# Fitting an antibody Fv to an AbrB/MazE/SpoVT family protein

This site asks a binder to handle two kinds of chemistry at once: a tryptophan and two prolines at the start of a helix, and neighboring strands and loops bearing both positive and negative charges. The target is an AbrB/MazE/SpoVT family DNA-binding domain-containing protein from Microbacterium. All structures and binding outcomes here are computed, not measured.

Target: MSGLLVHGPRMIGARRQLSIPRRVLVSAGIEVPGRVRFEVAEGVVCVRRAEEGEEGAQMVSKVGQLVTPPWVMQTLGVGVGGAIYARPRADAVVEVLAGSRLQFELEGAA

Starting Fv: VH: QVQLKQSGPGLVQPSQSLSITCTVSGFSLTSYIVHWVRQSPGKGLEWLGVIFGNGKIFYNTPFTSRLSINKDNSKSQVFFKMNSLQSNDTAIYYCARGEERYPGIMDYWGQGTLVTVSA VL: DILLTQSPVILSVSPGERVSFSCRASQSVSSYLHWYQQRTNGSPRLLIKYAKTLVDGIPSRFSGSGSGTDFTLSINSVESEDIADYYCQQGYDIQSTFGAGTKLELK

Co-folded model of the target and the binder:
Amino acid sequence: MSGLLVHGPRMIGARRQLSIPRRVLVSAGIEVPGRVRFEVAEGVVCVRRAEEGEEGAQMVSKVGQLVTPPWVMQTLGVGVGGAIYARPRADAVVEVLAGSRLQFELEGAA
Amino acid sequence: QVQLKQSGPGLVQPSQSLSITCTVSGFSLTSYIVHWVRQSPGKGLEWLGVIFGNGKIFYNTPFTSRLSINKDNSKSQVFFKMNSLQSNDTAIYYCARGEERYPGIMDYWGQGTLVTVSA
Amino acid sequence: DILLTQSPVILSVSPGERVSFSCRASQSVSSYLHWYQQRTNGSPRLLIKYAKTLVDGIPSRFSGSGSGTDFTLSINSVESEDIADYYCQQGYDIQSTFGAGTKLELK
């Protein structure tokens, strides 16, 4: 697991638009524009490169925007206008975190 | 092999509470989620709630005040409790596994527990 | 709540016929629509996930299509073991909902 920086905050837009900086996606090895998929892993939401033919995939725009299903915001515990942070991981994964989750991780790591 | 086994059927008097234990095998409760769903002739299949691997819980809104879901990861058990049962709560109650990665899918189901609320 | 409307209520078909089950959502659920089979006295069994993806171990005569609000489950050649109730379920919202089901019977 790299020690890459947590990027943000970014605010969730109307119609559940999630914005991840293009540089963060590219640094994790995710092509933009491209096909990605939401997952939950270890209490965080992840955006990863979708495999060819994979259902449930979303398009991410060249500027890093994607629309989320409601379950993503619900599992993050944030609404429209809420702040999210992005953390690149190896092998085409970007973690998406609410501020409260990031705070919990920093306190637990101490 | 994945299995979810539920405690046996119950006859419950009105206003009493219901408790069902779902004992799982073939997977870890820390890595998978467990949904609760009931099925009645009047309302069909109704989703009741879910508990995530990390213990986070979501309830179906009308049930929030009377439903409690808990688990013991070390015993591979999920506990369902619903208070203040009425006759329209008569149903078959199921626990079902979901993957945490894809929380809306219920890939393996328990055998169901028939709960009858006497009139 | 996201309402799922299944039609018809009952499908009566001869063995070997193609049959289709309809599910319509009151709002878009993208591809987060799943199909279940329930035989008499059985628990629900997942058939199709994400509208179109056949679950491992499910016979290839089953298929799914659709996105957004209109979804179809198909059996291209009905067999006697397919007699069951069929339900759609949305996983788009954490507050999941099911359709009322379609009964498949042979005639």

Binder residues are marked VH or VL, and unmarked residues are the target's. Numbering runs sequentially along each chain.

## Arginine in place of VL Tyr32

The tyrosine lies against Pro69 and Trp71. Arginine is a large predicted loss for binding, and the variant cannot be placed reliably on the target. A flexible, charged side chain is probably a poor substitute for a ring on this nonpolar patch.

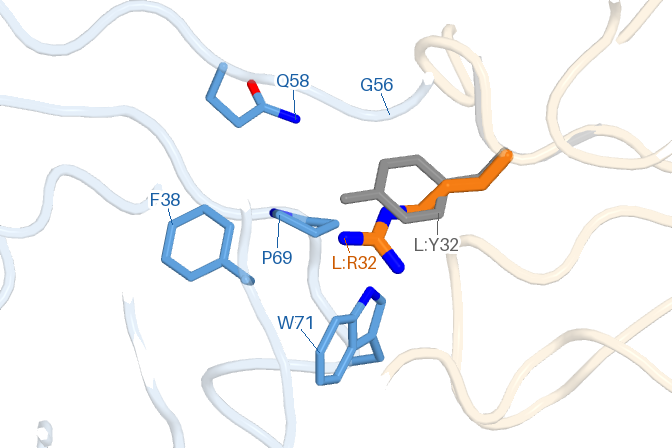
Arginine (orange) in place of VL Tyr32 (gray), overlaid on the earlier pose, with target Pro69 and Trp71 in blue. Here and below, any dashes link polar atoms that lie close in one sampled model; only those that persist from model to model count as bonds in the text.

## Glutamate in place of VL Asp93

This CDR-L3 aspartate hydrogen-bonds to Gln74. With glutamate, predicted binding comes out stronger than for the starting design, and the mutation is kept. It trades that bond for packing against Pro70, while VH Tyr102 shifts from Arg37 to Trp71. The extra methylene may help it reach the proline.

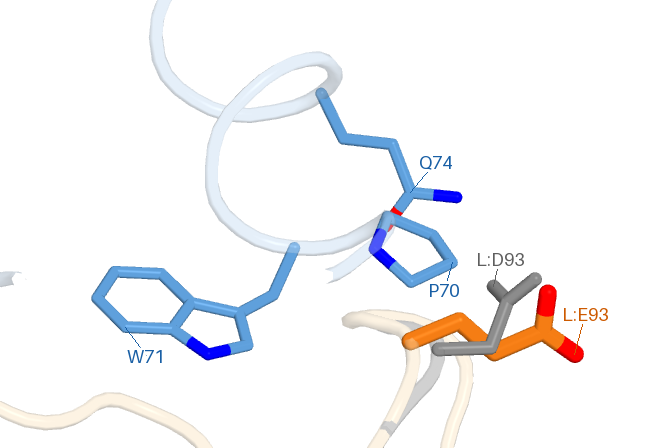
Glutamate in place of VL Asp93, with Pro70, Trp71 and Gln74.

## Tyrosine in place of VH Phe52

This CDR-H2 phenylalanine only grazes Thr75. The predicted change in binding is a decrease. Tyrosine brushes Val40 and Thr75, the backbone bond to Val40 passes from VH Arg101 to VH Glu100, and VL Tyr50 loses its bond to Arg37. These rearrangements may explain the cost.

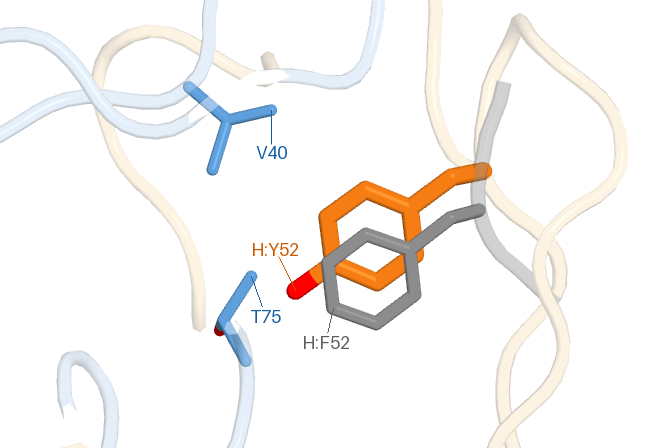
Tyrosine in place of VH Phe52, with Val40 and Thr75.

## Serine in place of VH Glu99

This CDR-H3 glutamate has marginal contact with Arg37. Introducing serine lowers the predicted affinity. Serine finds no lasting partner, VH Arg101 loses its contacts with Glu39 and Val40, and VH Tyr102 leaves Trp71. The glutamate may therefore help position the loop.

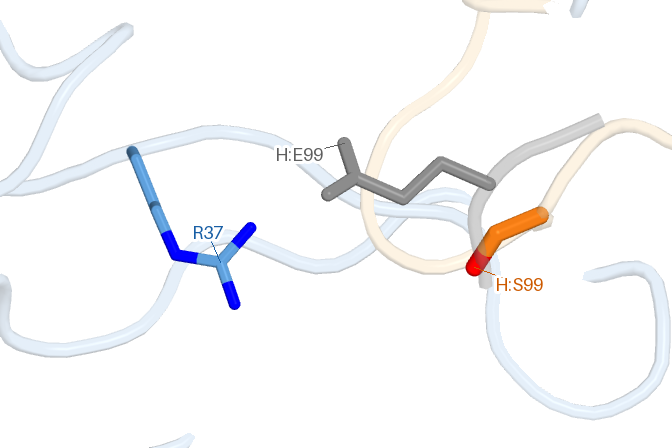
Serine in place of VH Glu99, with Arg37.

## Histidine in place of VL Tyr50

This CDR-L2 tyrosine hydrogen-bonds to Arg37 and rests against it, Glu55 and Gly56. The histidine variant shows a loss in computed affinity. The smaller ring keeps only Glu55, and VH Tyr102 leaves Trp71 and bonds to Arg37. Either the local change or that shift could be responsible.

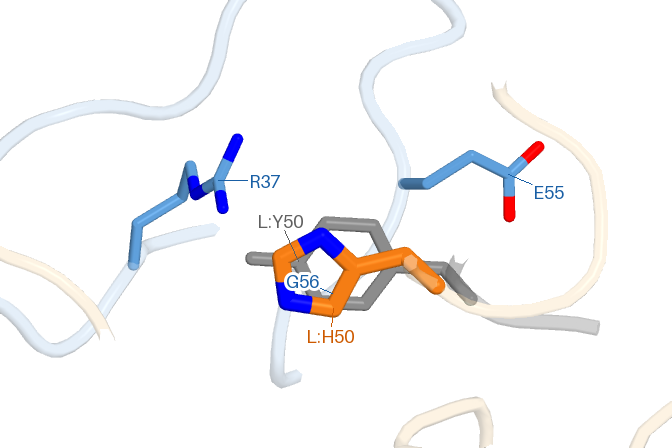
Histidine in place of VL Tyr50, with Arg37, Glu55 and Gly56.

## Glutamine in place of VH Phe58, threonine in place of VH Pro103, asparagine in place of VL Ile94

The phenylalanine touches Gln74, the proline touches Trp71, and the isoleucine touches both, also bonding to Gln74 through its backbone. Together the mutations are a large predicted loss for binding, leaving no dependable model of the complex. Making all three polar plausibly strips the helix of nonpolar cover, though none can be blamed individually.

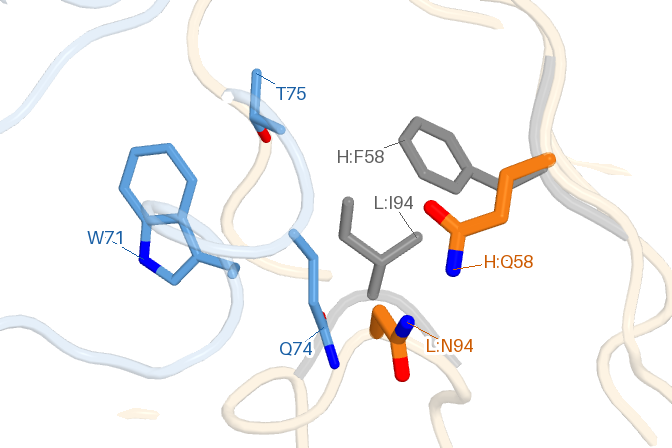
Asparagine in place of VL Ile94 and glutamine in place of VH Phe58, overlaid on the earlier pose, with Trp71, Gln74 and Thr75.

## Alanine in place of VH Glu99, leucine in place of VH Pro103, histidine in place of VL Tyr32

The glutamate skims Arg37, the proline meets Trp71, and the tyrosine covers Pro69 and Trp71 while bonding to Gln58. Modelled binding comes out far weaker than for the best design so far. Leucine still meets Trp71, alanine has no steady contact, and histidine keeps only Pro69. Thinner packing around Trp71 and the loss of VH Arg101's bond to Val40 may both contribute.

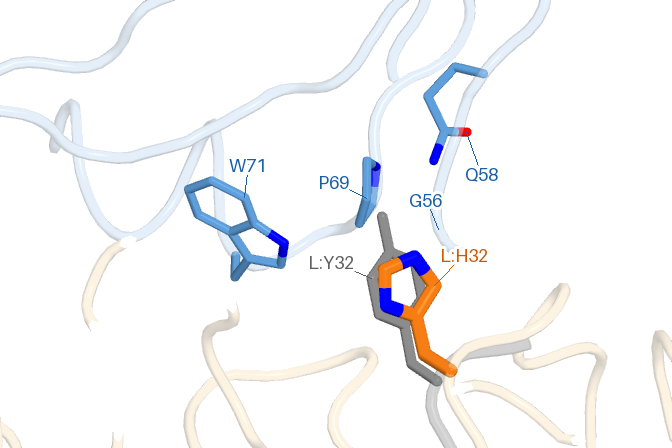
Histidine in place of VL Tyr32, with Gln58, Pro69 and Trp71.

## Tryptophan in place of VL Glu93

The glutamate introduced earlier sits against Pro70. The computed change in binding is an increase, so tryptophan is carried forward. It also contacts Pro70, and VL Gln95 gains a hydrogen bond to Gln74. Aromatic faces pair well with proline rings, suggesting that this position rewards packing more than charge.

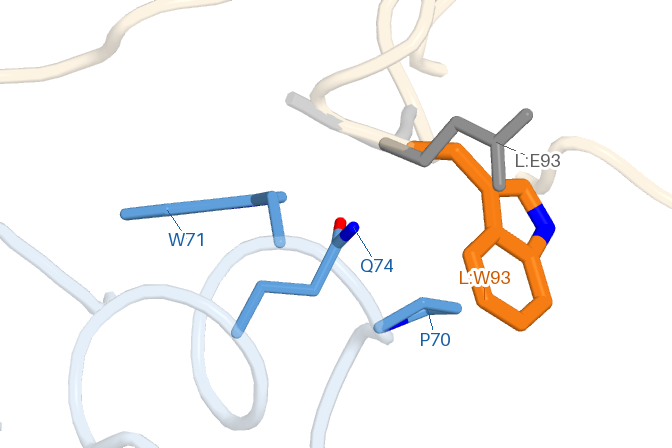
Tryptophan in place of VL Glu93, with Pro70, Trp71 and Gln74.

## Aspartate in place of VL Ser31

This CDR-L1 serine scarcely reaches Gly56. Introducing aspartate keeps predicted affinity about the same, so serine stays. Aspartate hydrogen-bonds to the Gly56 backbone, but VL Tyr32 exchanges Pro69 for Gly56, which may cancel the benefit.

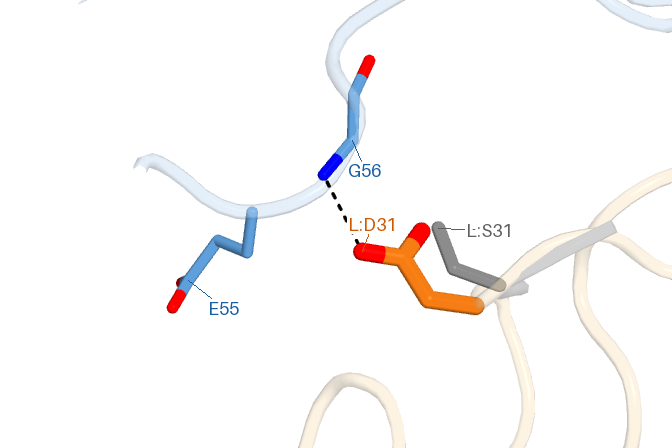
Aspartate in place of VL Ser31, with Glu55 and Gly56.

## Proline in place of VL Ile94

Isoleucine contacts Trp71 and Gln74, and its backbone bonds to Gln74. This variant shows a large loss in predicted affinity. Proline touches Pro70 and Gln74 but misses Trp71, and both the backbone bond and VL Gln95's bond disappear. Its rigid ring and missing amide hydrogen are likely causes.

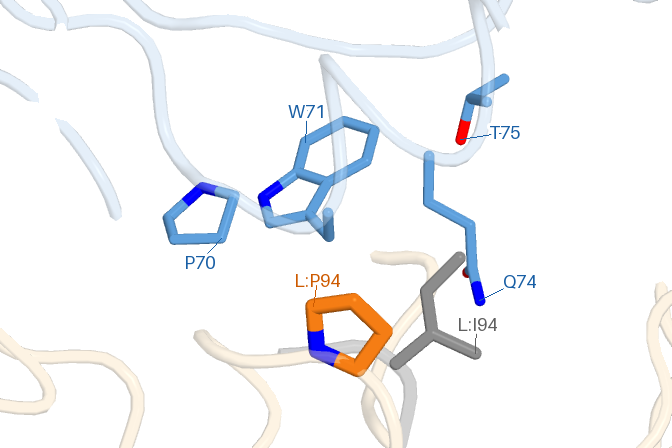
Proline in place of VL Ile94, with Pro70, Trp71 and Gln74.

## Leucine in place of VL Tyr92

Tyrosine lies against Arg16, Pro69 and Pro70, hydrogen-bonds to Arg16 and shares a backbone bond with Trp71. Leucine is a predicted loss for binding. It retains Pro70 and the backbone bond but loses Arg16 and Pro69, presumably because it lacks the ring's reach and hydroxyl.

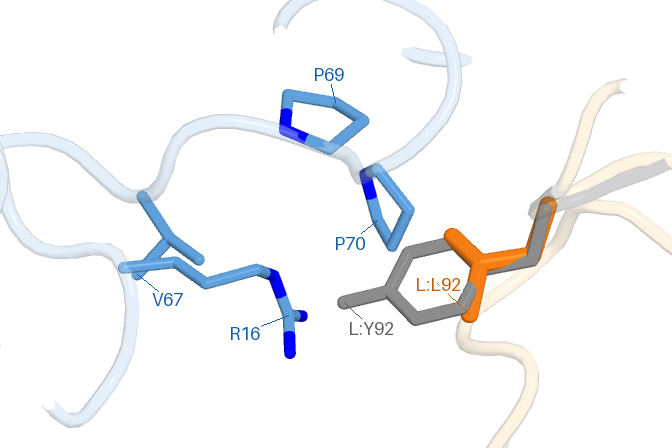
Leucine in place of VL Tyr92, with Arg16, Pro69 and Pro70.

## Glycine in place of VL Tyr50

Here the tyrosine bonds to Arg37 and covers Glu55 and Gly56. With glycine, predicted binding comes out about equal to the best design so far, which stays unchanged. Glycine hardly contacts Glu55, but VH Tyr102 and VL Lys49 now meet that residue, perhaps compensating. Histidine's penalty therefore seems to involve more than losing the tyrosine.

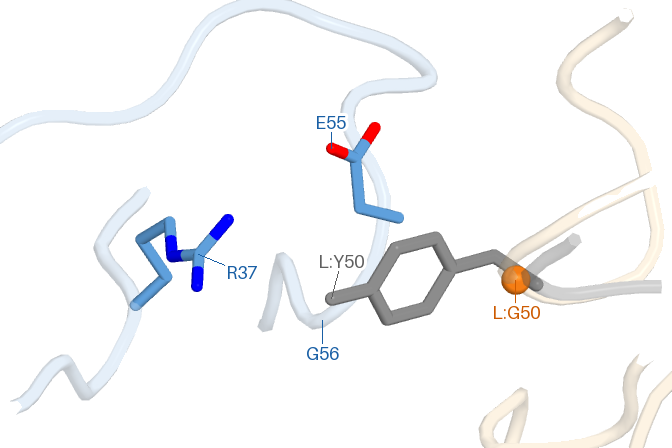
Glycine in place of VL Tyr50, with Arg37, Glu55 and Gly56.

## Leucine in place of VH Tyr102

This CDR-H3 tyrosine leans on Trp71. The predicted change in binding is essentially none, and tyrosine stays. Leucine settles against Arg37 and Glu39 instead, apparently an even trade.

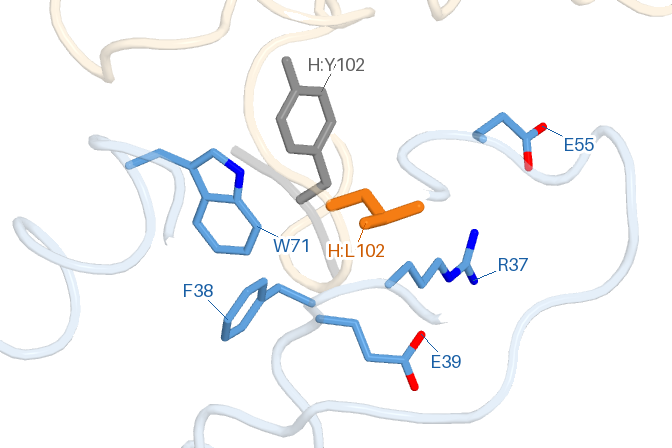
Leucine in place of VH Tyr102, with Arg37, Glu39 and Trp71.

## Glutamine in place of VL Tyr32

The ring still spans Pro69 and Trp71. Introducing glutamine lowers the modelled affinity. Only glancing contact with both remains. Like the arginine result, this suggests that the patch needs a broad aromatic face.

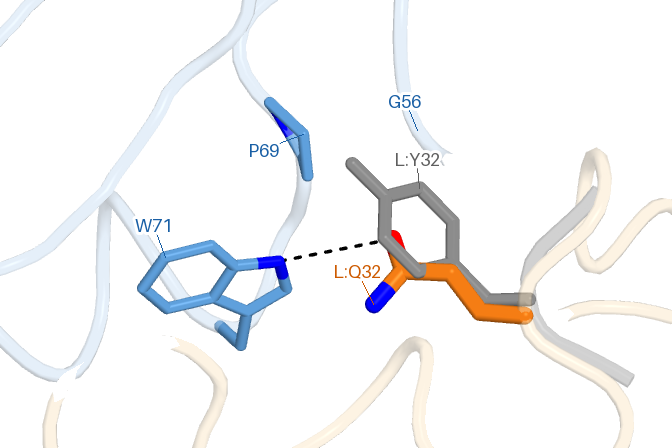
Glutamine in place of VL Tyr32, with Pro69 and Trp71.

## Arginine in place of VL Ile94

The isoleucine nestles against Trp71 and Gln74. The arginine variant shows a large loss in computed affinity. No reliable pose emerges to explain it, but a long, charged side chain may fit poorly against the helix.

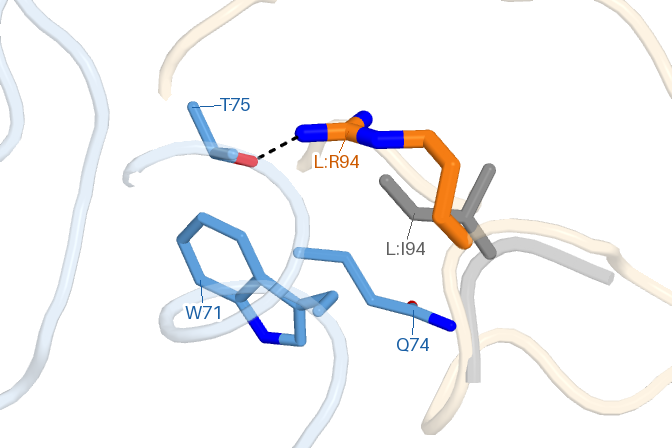
Arginine in place of VL Ile94, with Trp71, Gln74 and Thr75.

## Arginine in place of VH Tyr102

The tyrosine's partner is again Trp71. Arginine is predicted to be binding-neutral and is not kept. It touches Arg37, Phe38, Glu39 and Trp71, forms a salt bridge with Glu55 and bonds to that residue's backbone. Repulsion from nearby Arg37 may offset those additions.

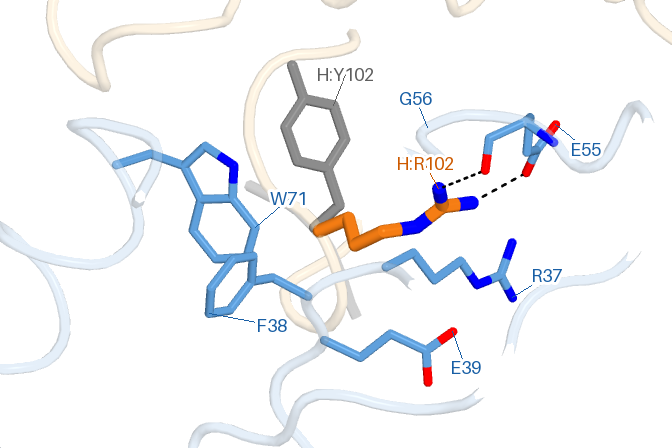
Arginine in place of VH Tyr102, with Arg37, Glu39, Glu55 and Trp71.

## Methionine in place of VH Arg101

Arginine lies along Glu39 and pairs backbones with Val40, although it sits near the like charge of Arg48. With methionine, predicted binding comes out weaker than for the best design so far. Contact with Glu39 survives, but the Val40 bond does not. Losing that bond and the attraction to Glu39 probably outweighs any relief from repulsion.

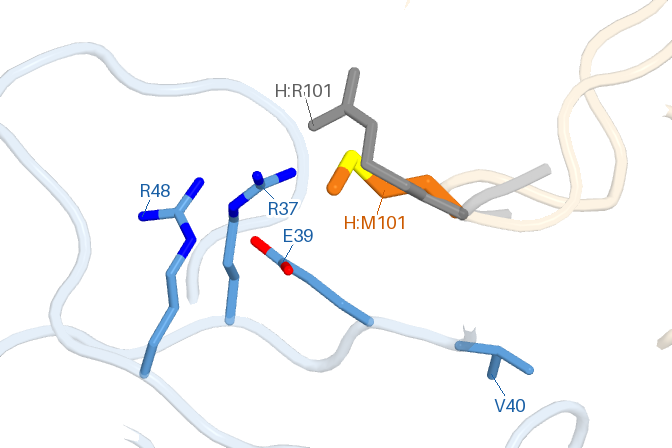
Methionine in place of VH Arg101, with Glu39, Val40 and Arg48.

## Histidine in place of VH Ile33, tyrosine in place of VH Phe52, aspartate in place of VL Ser31

Neither VH residue has a steady target contact at this point, and the serine just brushes Gly56. The predicted change in binding is an increase, and all three mutations are kept. Tyrosine touches and hydrogen-bonds to Thr75, aspartate bonds to the Gly56 backbone despite nearby Glu55, and histidine has no consistent partner. VH Asn54 also meets Gly43, and VL Tyr32 bonds to Gln58.

Alone, the aspartate was neutral, and the tyrosine was unfavorable in an earlier background. Histidine was never tried separately, so the credit belongs to the combination.

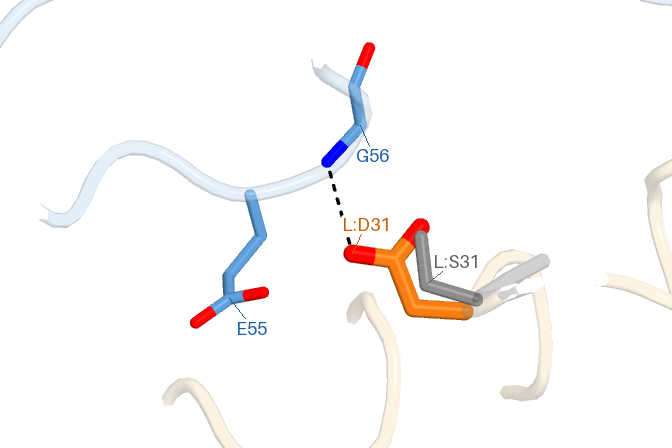
Aspartate in place of VL Ser31, with Glu55 and Gly56.

## The resulting design

This last variant is the best overall, with a confidently modelled interface and far stronger predicted binding than the start. It carries VH His33, VH Tyr52, VL Asp31 and VL Trp93.

Final Fv: VH: QVQLKQSGPGLVQPSQSLSITCTVSGFSLTSYHVHWVRQSPGKGLEWLGVIYGNGKIFYNTPFTSRLSINKDNSKSQVFFKMNSLQSNDTAIYYCARGEERYPGIMDYWGQGTLVTVSA VL: DILLTQSPVILSVSPGERVSFSCRASQSVSDYLHWYQQRTNGSPRLLIKYAKTLVDGIPSRFSGSGSGTDFTLSINSVESEDIADYYCQQGYWIQSTFGAGTKLELK

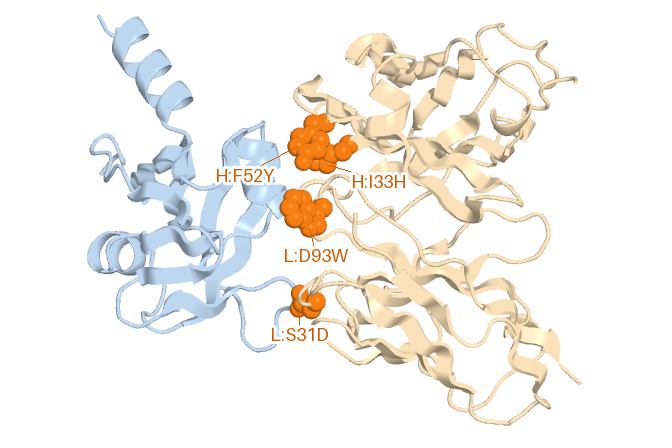
The final complex, with the target pale blue, the binder pale orange and side chains that differ from the start as orange spheres.

## What this target wants from a binder

The predictions favor aromatic and nonpolar cover over Pro69, Pro70 and Trp71: tyrosines at VL 32 and VL 92, tryptophan at VL 93 and isoleucine at VL 94. VH Phe58 and VH Pro103 also contact the helix, though neither was tested alone.

Along the strand, they favor keeping VH Glu99 and VH Arg101, whose backbone bond to Val40 disappears in several poorer variants. At the edges, VH Tyr52 and VL Asp31 supply hydrogen bonds and are favored as a set with VH His33. VH 102 tolerates leucine or arginine, while VL 50 accepts glycine but not histidine.

They argue against arginine or glutamine at VL 32, proline or arginine at VL 94, and leucine at VL 92. Extra polar contacts alone do not ensure a predicted gain, so check each against nearby charges and the packing it displaces.